# Side-chain edits in a minibinder against bacterial TdcF

The target was the bacterial protein TdcF, and the sequence used may represent a single domain. Its binding site comprised an exposed β-strand edge, the adjoining face of the sheet, and nearby helix and loop residues.

Target sequence: MVFISGQLPINPATGEMPEGVSAQTEQSLKNLEAILNEAGCTFDNVVKSTCYLADMSYFGEMNAVYGKYFKGDYPARAAFAVKELPKKALVEIEMIAAK

Starting minibinder, 86 residues: MRYVVEIFLKSGRTLTAEFDVKPDGTTDVKMYDDAEPDELISPGIIEAPNVNEEAVAETAIHVFDKNGIPESEVKGHVVTRYDDNQ

Structure prediction before any mutation:
Amino acid sequence: MVFISGQLPINPATGEMPEGVSAQTEQSLKNLEAILNEAGCTFDNVVKSTCYLADMSYFGEMNAVYGKYFKGDYPARAAFAVKELPKKALVEIEMIAAK
Amino acid sequence: MRYVVEIFLKSGRTLTAEFDVKPDGTTDVKMYDDAEPDELISPGIIEAPNVNEEAVAETAIHVFDKNGIPESEVKGHVVTRYDDNQ
Repeated sequence: MVFISGQLPINPATGEMPEGVSAQTEQSLKNLEAILNEAGCTFDNVVKSTCYLADMSYFGEMNAVYGKYFKGDYPARAAFAVKELPKKALVEIEMIAAK
Repeated sequence: MRYVVEIFLKSGRTLTAEFDVKPDGTTDVKMYDDAEPDELISPGIIEAPNVNEEAVAETAIHVFDKNGIPESEVKGHVVTRYDDNQ
């Protein structure tokens, strides 16, 4: 089992966070992909994900981007609104993968 | 089916997480401090096929931690299951 702590939507090369839910979701998932690949995994190995949102109203925009990274069946997923994410992020995503 | 997780803090505070498992495979989650039950801390949704007592307790403790209530402050918890009345 590979446990990936929540990925803020911060570009690791520049330290910058893109604006908006869609761009932030894309960045968080790219950060997750890089960590998955280092562990010898892909998104196909993901068995659970948890999406933290600044507000549940962002669920639709987040989900539209999120869905592009999975083919067919999605892993178990939870989404929660939280009062404040670090660096005032709108999205943070954590994952569990199994080899 | 519905699960209610009561979390007892070392401070004497009690937190509650309610898990409303729906027939369509989704679970609505309401979380709050018992002193202020109308001010939800972390509303959410779970999309998973098998929600159980151990999973709801772990989820509740983890999400409260994400909202600034560390797991180290938890003294104990109780899970109560309520079946549908059909």

All structures and effects on binding were computed, so they are plausible estimates rather than measurements.

Initially, binder strand 4 paired with the target's edge, with P43, I45 and E47 forming backbone hydrogen bonds to target A81, A79 and R77, respectively. Binder V29, M31, T59 and V63 surrounded target F80. From binder helix 1, H62 hydrogen-bonded to target Y52 and E94, and K66 formed a salt bridge with target E92. Each round edited the working design, meaning the best binder up to that point.

## 1. K22Q/E58N/H62K

Predicted affinity was far lower with K22Q/E58N/H62K, and the starting design was retained. Of the original residues, only H62 had steadily engaged the target, through Y52 and E94. The variant could not be placed reliably. Loss of the histidine's hydrogen bonds may have contributed, but the edits were not separated.

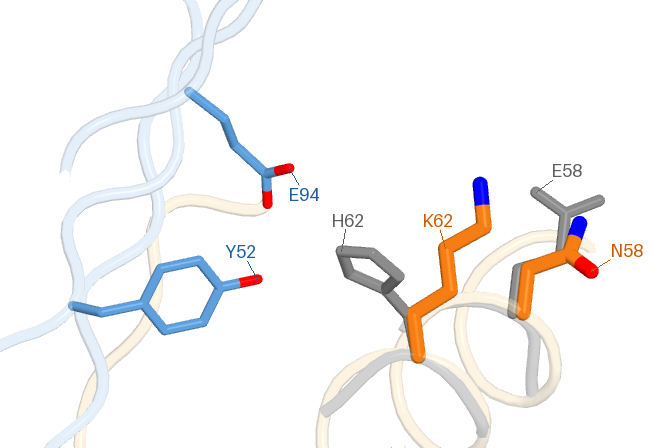
H62K and E58N overlaid on the earlier pose, with old side chains gray, new ones orange, and target Y52 and E94 blue. Dashes in these pictures mark polar contacts in a single prediction; the description keeps to bonds found in a majority of the models.

## 2. A55I

A55I left predicted affinity essentially unchanged and was not kept. Neither side chain at this helix 1 position made a persistent target contact, so the added bulk apparently had nothing to bind.

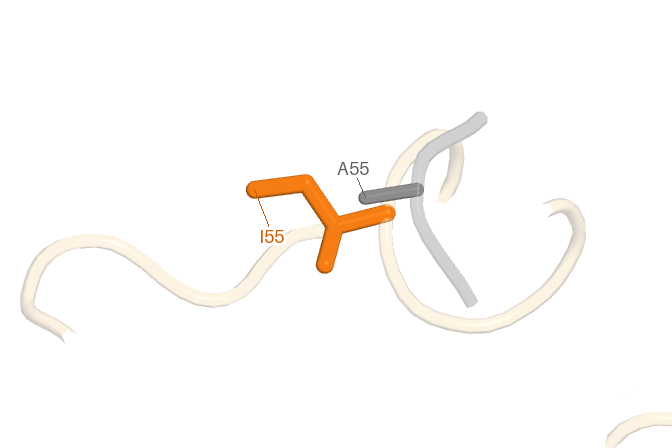
A55I, with no target residue near enough to draw.

## 3. P43N

The calculation strongly favored P43N, which entered the working design. Asparagine preserved the strand 4 backbone bond to target A81 and packed against target M56, whereas proline had rested on A81. Binder I45, I46 and K66 gained packing against target F59, F80 and V82, respectively, while binder H62 lost its bond to target E94. Removing the rigid proline ring may have let the strand settle more closely along the target.

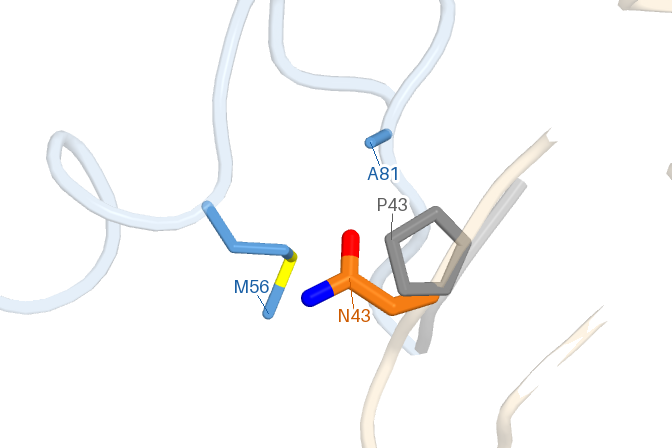
P43N beside target M56 and A81.

## 4. I45W

I45W was strongly disfavored by the calculation and discarded. Like isoleucine, tryptophan touched target F59 and kept the backbone bond to A79, but it also packed along target R77, A78 and A79. Binder I46 gained contact with target A78, while N43 lost target M56. The large ring may have displaced the strand, despite touching more of the target.

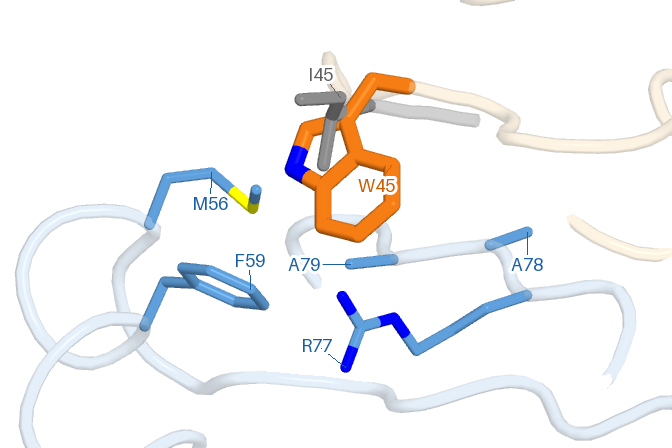
I45W with target M56, F59, R77, A78 and A79.

## 5. I45R/I46V/K66W

With I45R/I46V/K66W, predicted affinity was much lower, and none was kept. Binder R45 and V46 still met target F59 and F80, respectively. Tryptophan at binder position 66 added packing on target L85 but gave up the E92 salt bridge. That loss, or placing a charge against target F59, could account for the result.

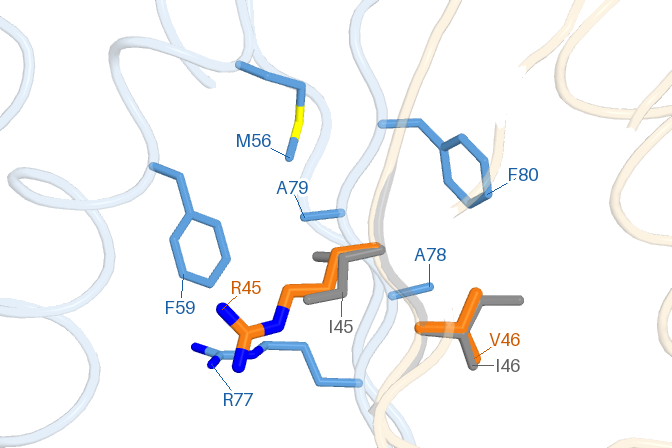
I45R and I46V with target M56, F59 and R77 through F80.

## 6. I41F/E47D/K66R

The combination I41F/E47D/K66R gave far lower predicted affinity and was dropped. Binder position 41 only grazed target K83 with either residue. D47 and R66 retained the salt bridges to target R77 and E92, but lost packing on R77 and V82, respectively. Side-chain length and shape may therefore matter even when charge is conserved, although no single edit could be blamed.

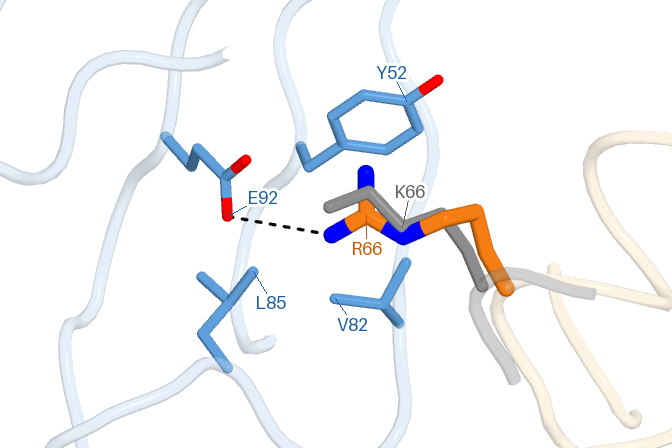
K66R among target Y52, V82, L85 and E92.

## 7. N43T

N43T lowered predicted affinity, so asparagine stayed. Threonine maintained the backbone bond to target A81 but no longer packed on M56. Contacts gained between binder M31 and target F80, and between binder H62 and target E94, apparently did not compensate.

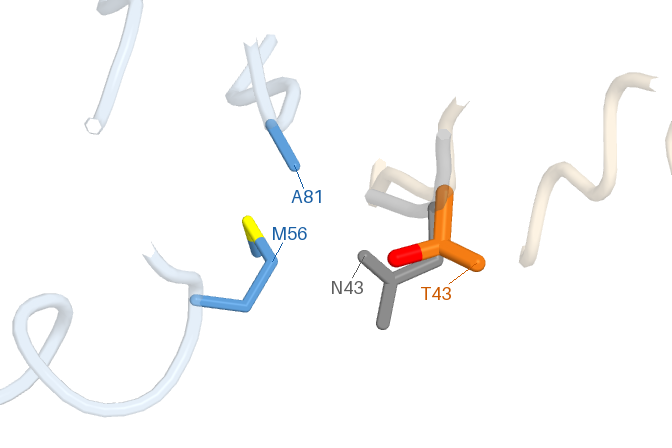
N43T near target M56 and A81.

## 8. S42L/G44F/N67D

The calculation heavily disfavored S42L/G44F/N67D, and the working design stood. Binder S42 and N67 had hydrogen-bonded to the backbone of target A81, while G44 lightly brushed target M56, A79 and F80. No dependable binding arrangement emerged for the variant. Removing side-chain hydrogen-bond donors and crowding the strand pairing were both plausible causes.

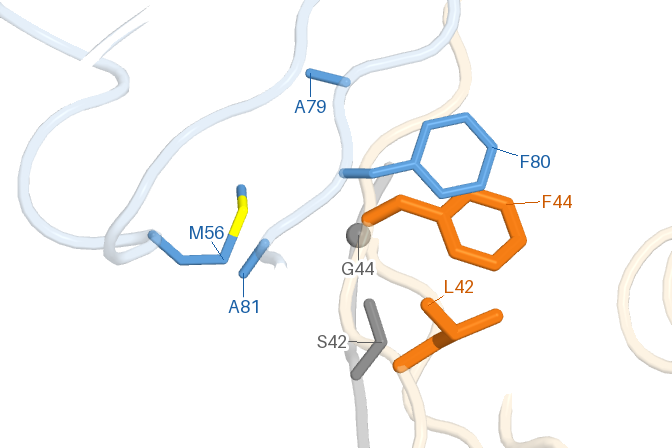
G44F and S42L with target M56, A79, F80 and A81.

## 9. S42M

S42M alone made predicted affinity far lower and was rejected. Serine had bonded to the backbone of target A81, and with methionine the binder's placement became uncertain. A small hydroxyl-bearing residue probably helps secure this end of strand 4, consistent with the leucine-containing variant in round 8.

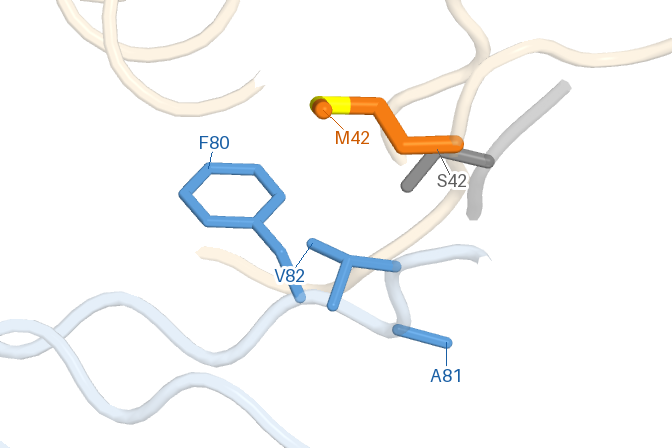
S42M beside target F80, A81 and V82.

## 10. I46E/E47F/K66R

Predicted affinity fell steeply with I46E/E47F/K66R, which was set aside. Binder E46 touched target A78 as well as F80, bringing a carboxylate onto a nonpolar surface. F47 reached target F59 but could not form the R77 salt bridge, and R66 again lost target V82. Any of these changes might have been costly.

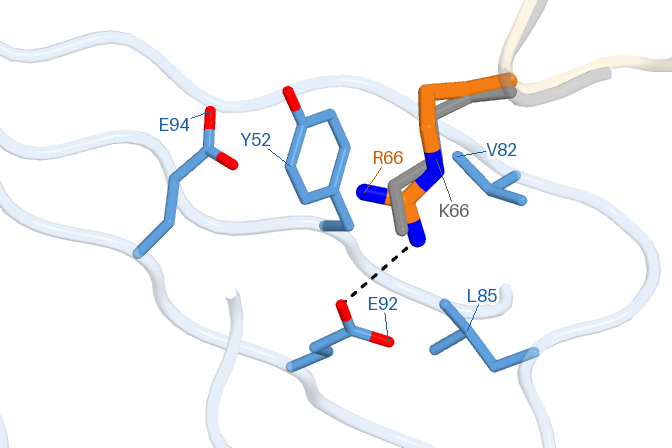
K66R with target Y52, V82, L85, E92 and E94.

## 11. E47Q

E47Q was disfavored by the calculation and not adopted. The backbone bond to target R77 survived, but a hydrogen bond replaced the salt bridge and side-chain packing. Because glutamine is close to glutamate in size, the comparison suggested that the negative charge was useful.

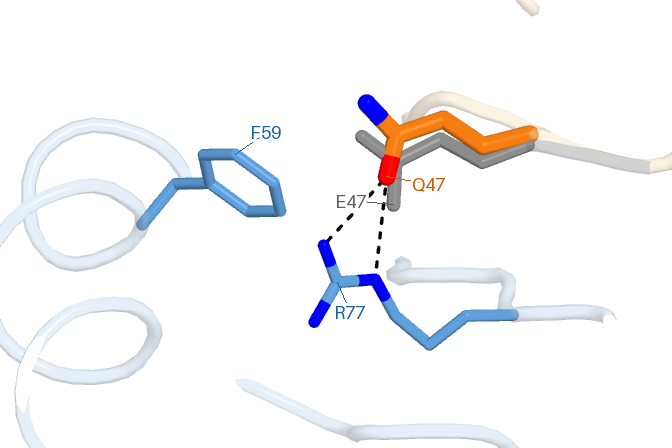
E47Q near target F59 and R77.

## 12. E47L

For E47L, predicted affinity was lower, and glutamate remained. Leucine kept the backbone bond and packed on target F59 and R77, but the salt bridge disappeared. Binder I46 gained target A78, while K66 lost target V82. Nonpolar contact seemed a poor substitute for charge pairing here.

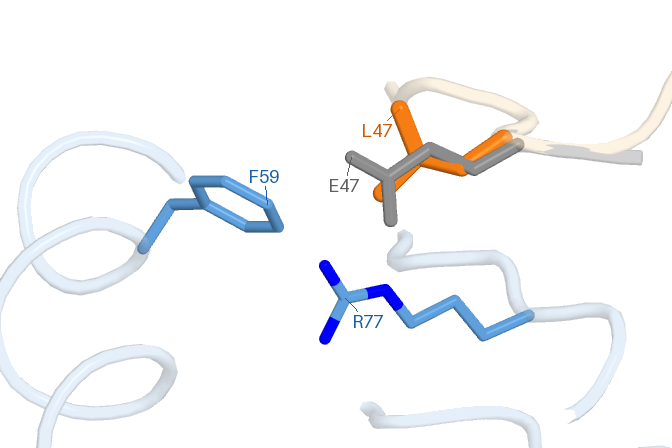
E47L near target F59 and R77.

## 13. V63W

The calculation disfavored V63W, and it was not carried forward. This helix 1 position touched target F80 before and after the edit. Binder K66 gained contact with that ring, but V29, I46 and T59 all lost theirs. Tryptophan probably overfilled the pocket that the smaller side chains had formed together.

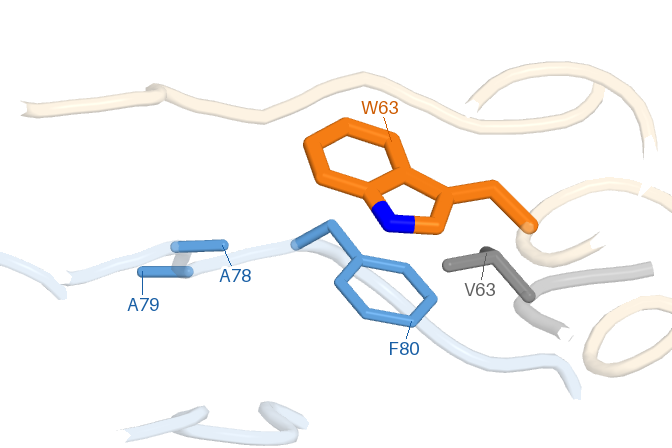
V63W with target A78, A79 and F80.

## 14. N43V

N43V had lower predicted affinity than the working design and was dropped. Valine preserved both the packing on target M56 and the backbone bond to A81, so touching M56 was not sufficient. Binder M31 and H62 gained contacts with target F80 and E94, respectively, while K66 lost target V82.

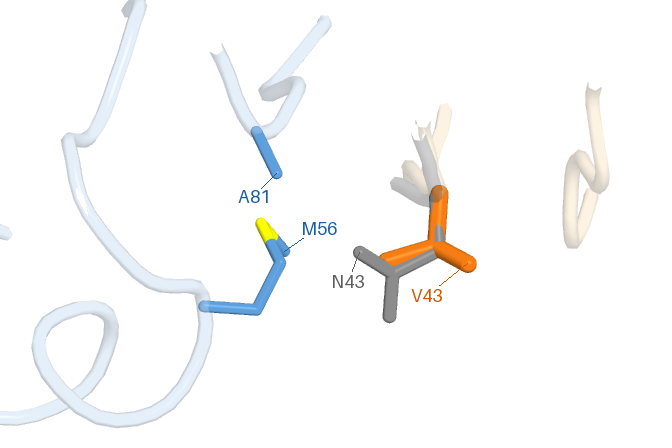
N43V beside target M56 and A81.

## 15. N43M

N43M was disfavored by the calculation, leaving asparagine in place. Methionine retained the contacts with target M56 and A81, and binder M31 gained target F80. The contacts did not explain why asparagine outperformed both this residue and valine.

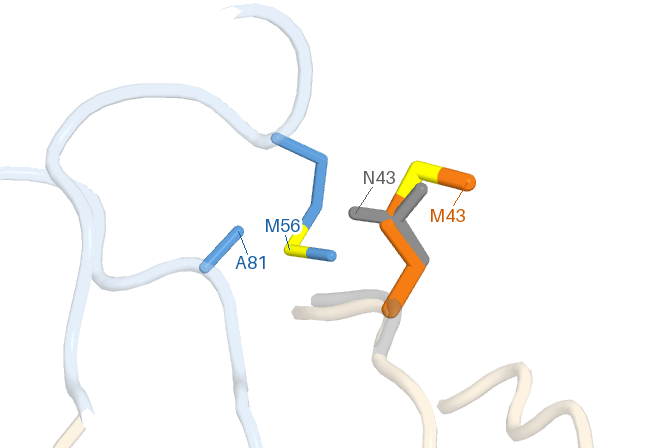
N43M beside target M56 and A81.

## 16. G44K

Predicted affinity was far lower for G44K, which was rejected. Glycine had only skimmed target M56, A79 and F80, yet the lysine variant had no well-defined bound position. Together with round 8, this suggested that the paired strand leaves little room for a large side chain here.

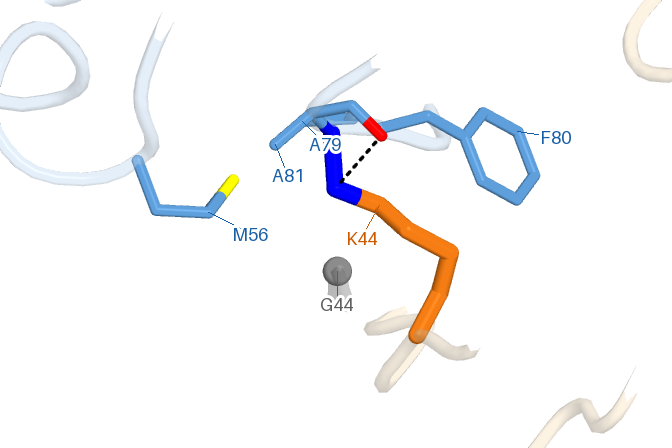
G44K with target M56, A79, F80 and A81.

## 17. I46L/V56A/H62R

I46L/V56A/H62R was favored by the calculation, and all three edits joined the working design. Binder L46 packed on target A78 in addition to F80, and M31 also gained contact with that ring. Binder position 56 had no steady target contact before or after. R62 lost the histidine's bond to target Y52 and lay near target K48, a potentially repulsive pairing. Better nonpolar packing may have outweighed that cost, but the individual contributions were unresolved.

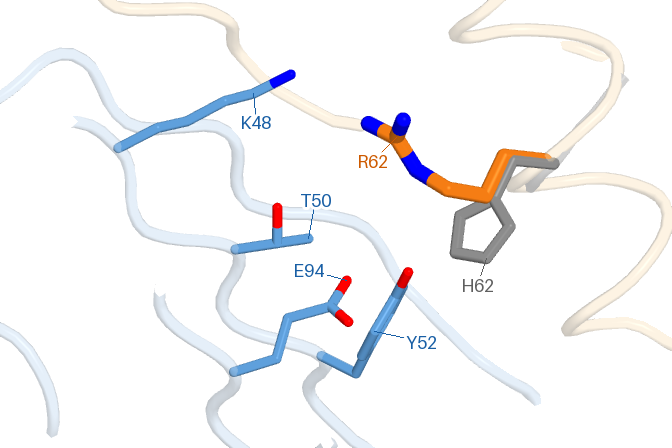
H62R among target K48, T50, Y52 and E94.

## 18. E54K

The calculation was roughly indifferent to E54K, so it was not retained. Neither residue at this helix 1 position engaged the target consistently, which may be why reversing the charge mattered little.

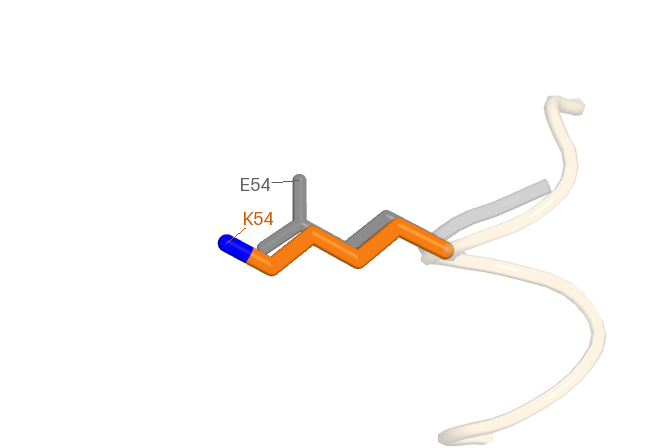
E54K, with no target residue within drawing range.

## 19. V78R

With V78R, predicted affinity was higher, and the edit was kept. Neither valine nor arginine at this position in binder strand 5 made a lasting target contact, so the interface offered no direct explanation.

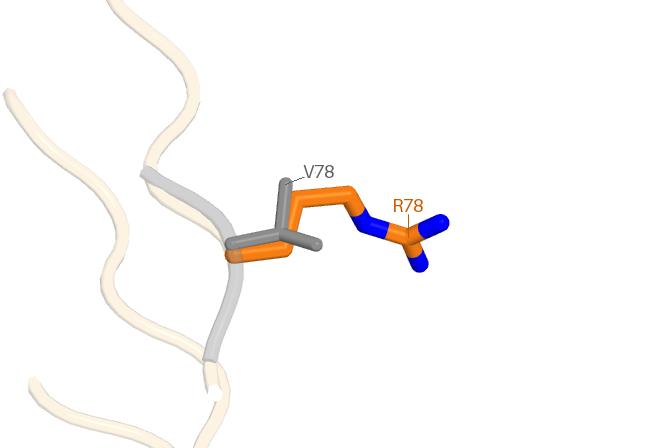
V78R, with no target residue close enough to show.

## Final design and target preferences

The best design carried P43N/I46L/V56A/H62R/V78R and had far higher predicted affinity than the start. Its interface was modelled with confidence, and binder R62 now formed a salt bridge with target E94 while remaining near target K48.

Final sequence: MRYVVEIFLKSGRTLTAEFDVKPDGTTDVKMYDDAEPDELISNGILEAPNVNEEAAAETAIRVFDKNGIPESEVKGHRVTRYDDNQ

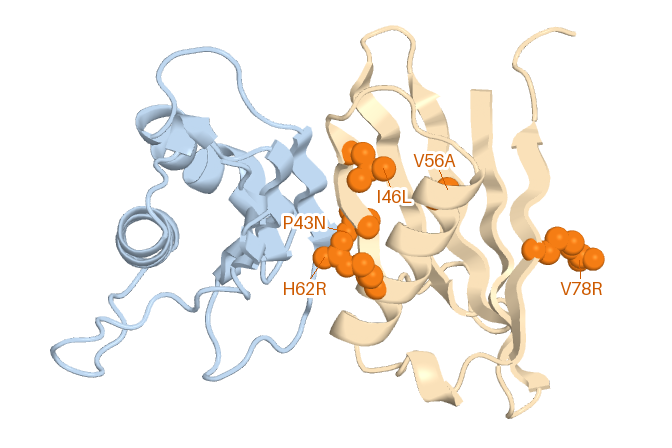
The final complex, with the target pale blue, the binder pale orange, and side chains that differ from the start as orange spheres.

The predictions favor a binder strand that pairs with the backbone of target R77, A79 and A81. Along that binder strand, they prefer a small hydrogen-bonding serine at 42, glycine at 44, and asparagine over every alternative tried at 43. Medium aliphatic residues suit positions 45 and 46, against target F59 and F80, and glutamate suits 47, opposite target R77.

Beside the strand, the predictions favor enclosing target F80 with modestly sized side chains: binder V29, M31, L46, T59 and V63. At the rim, the best design kept binder K66 against target Y52, V82 and E92, and N67 at the backbone of target A81, with R62 facing target E94. None of these rim positions was edited alone, so their requirements are less certain.

The changes to avoid, by these calculations, are large side chains at binder positions 42 and 44, tryptophan at 45 or 63, and loss of the negative charge at 47.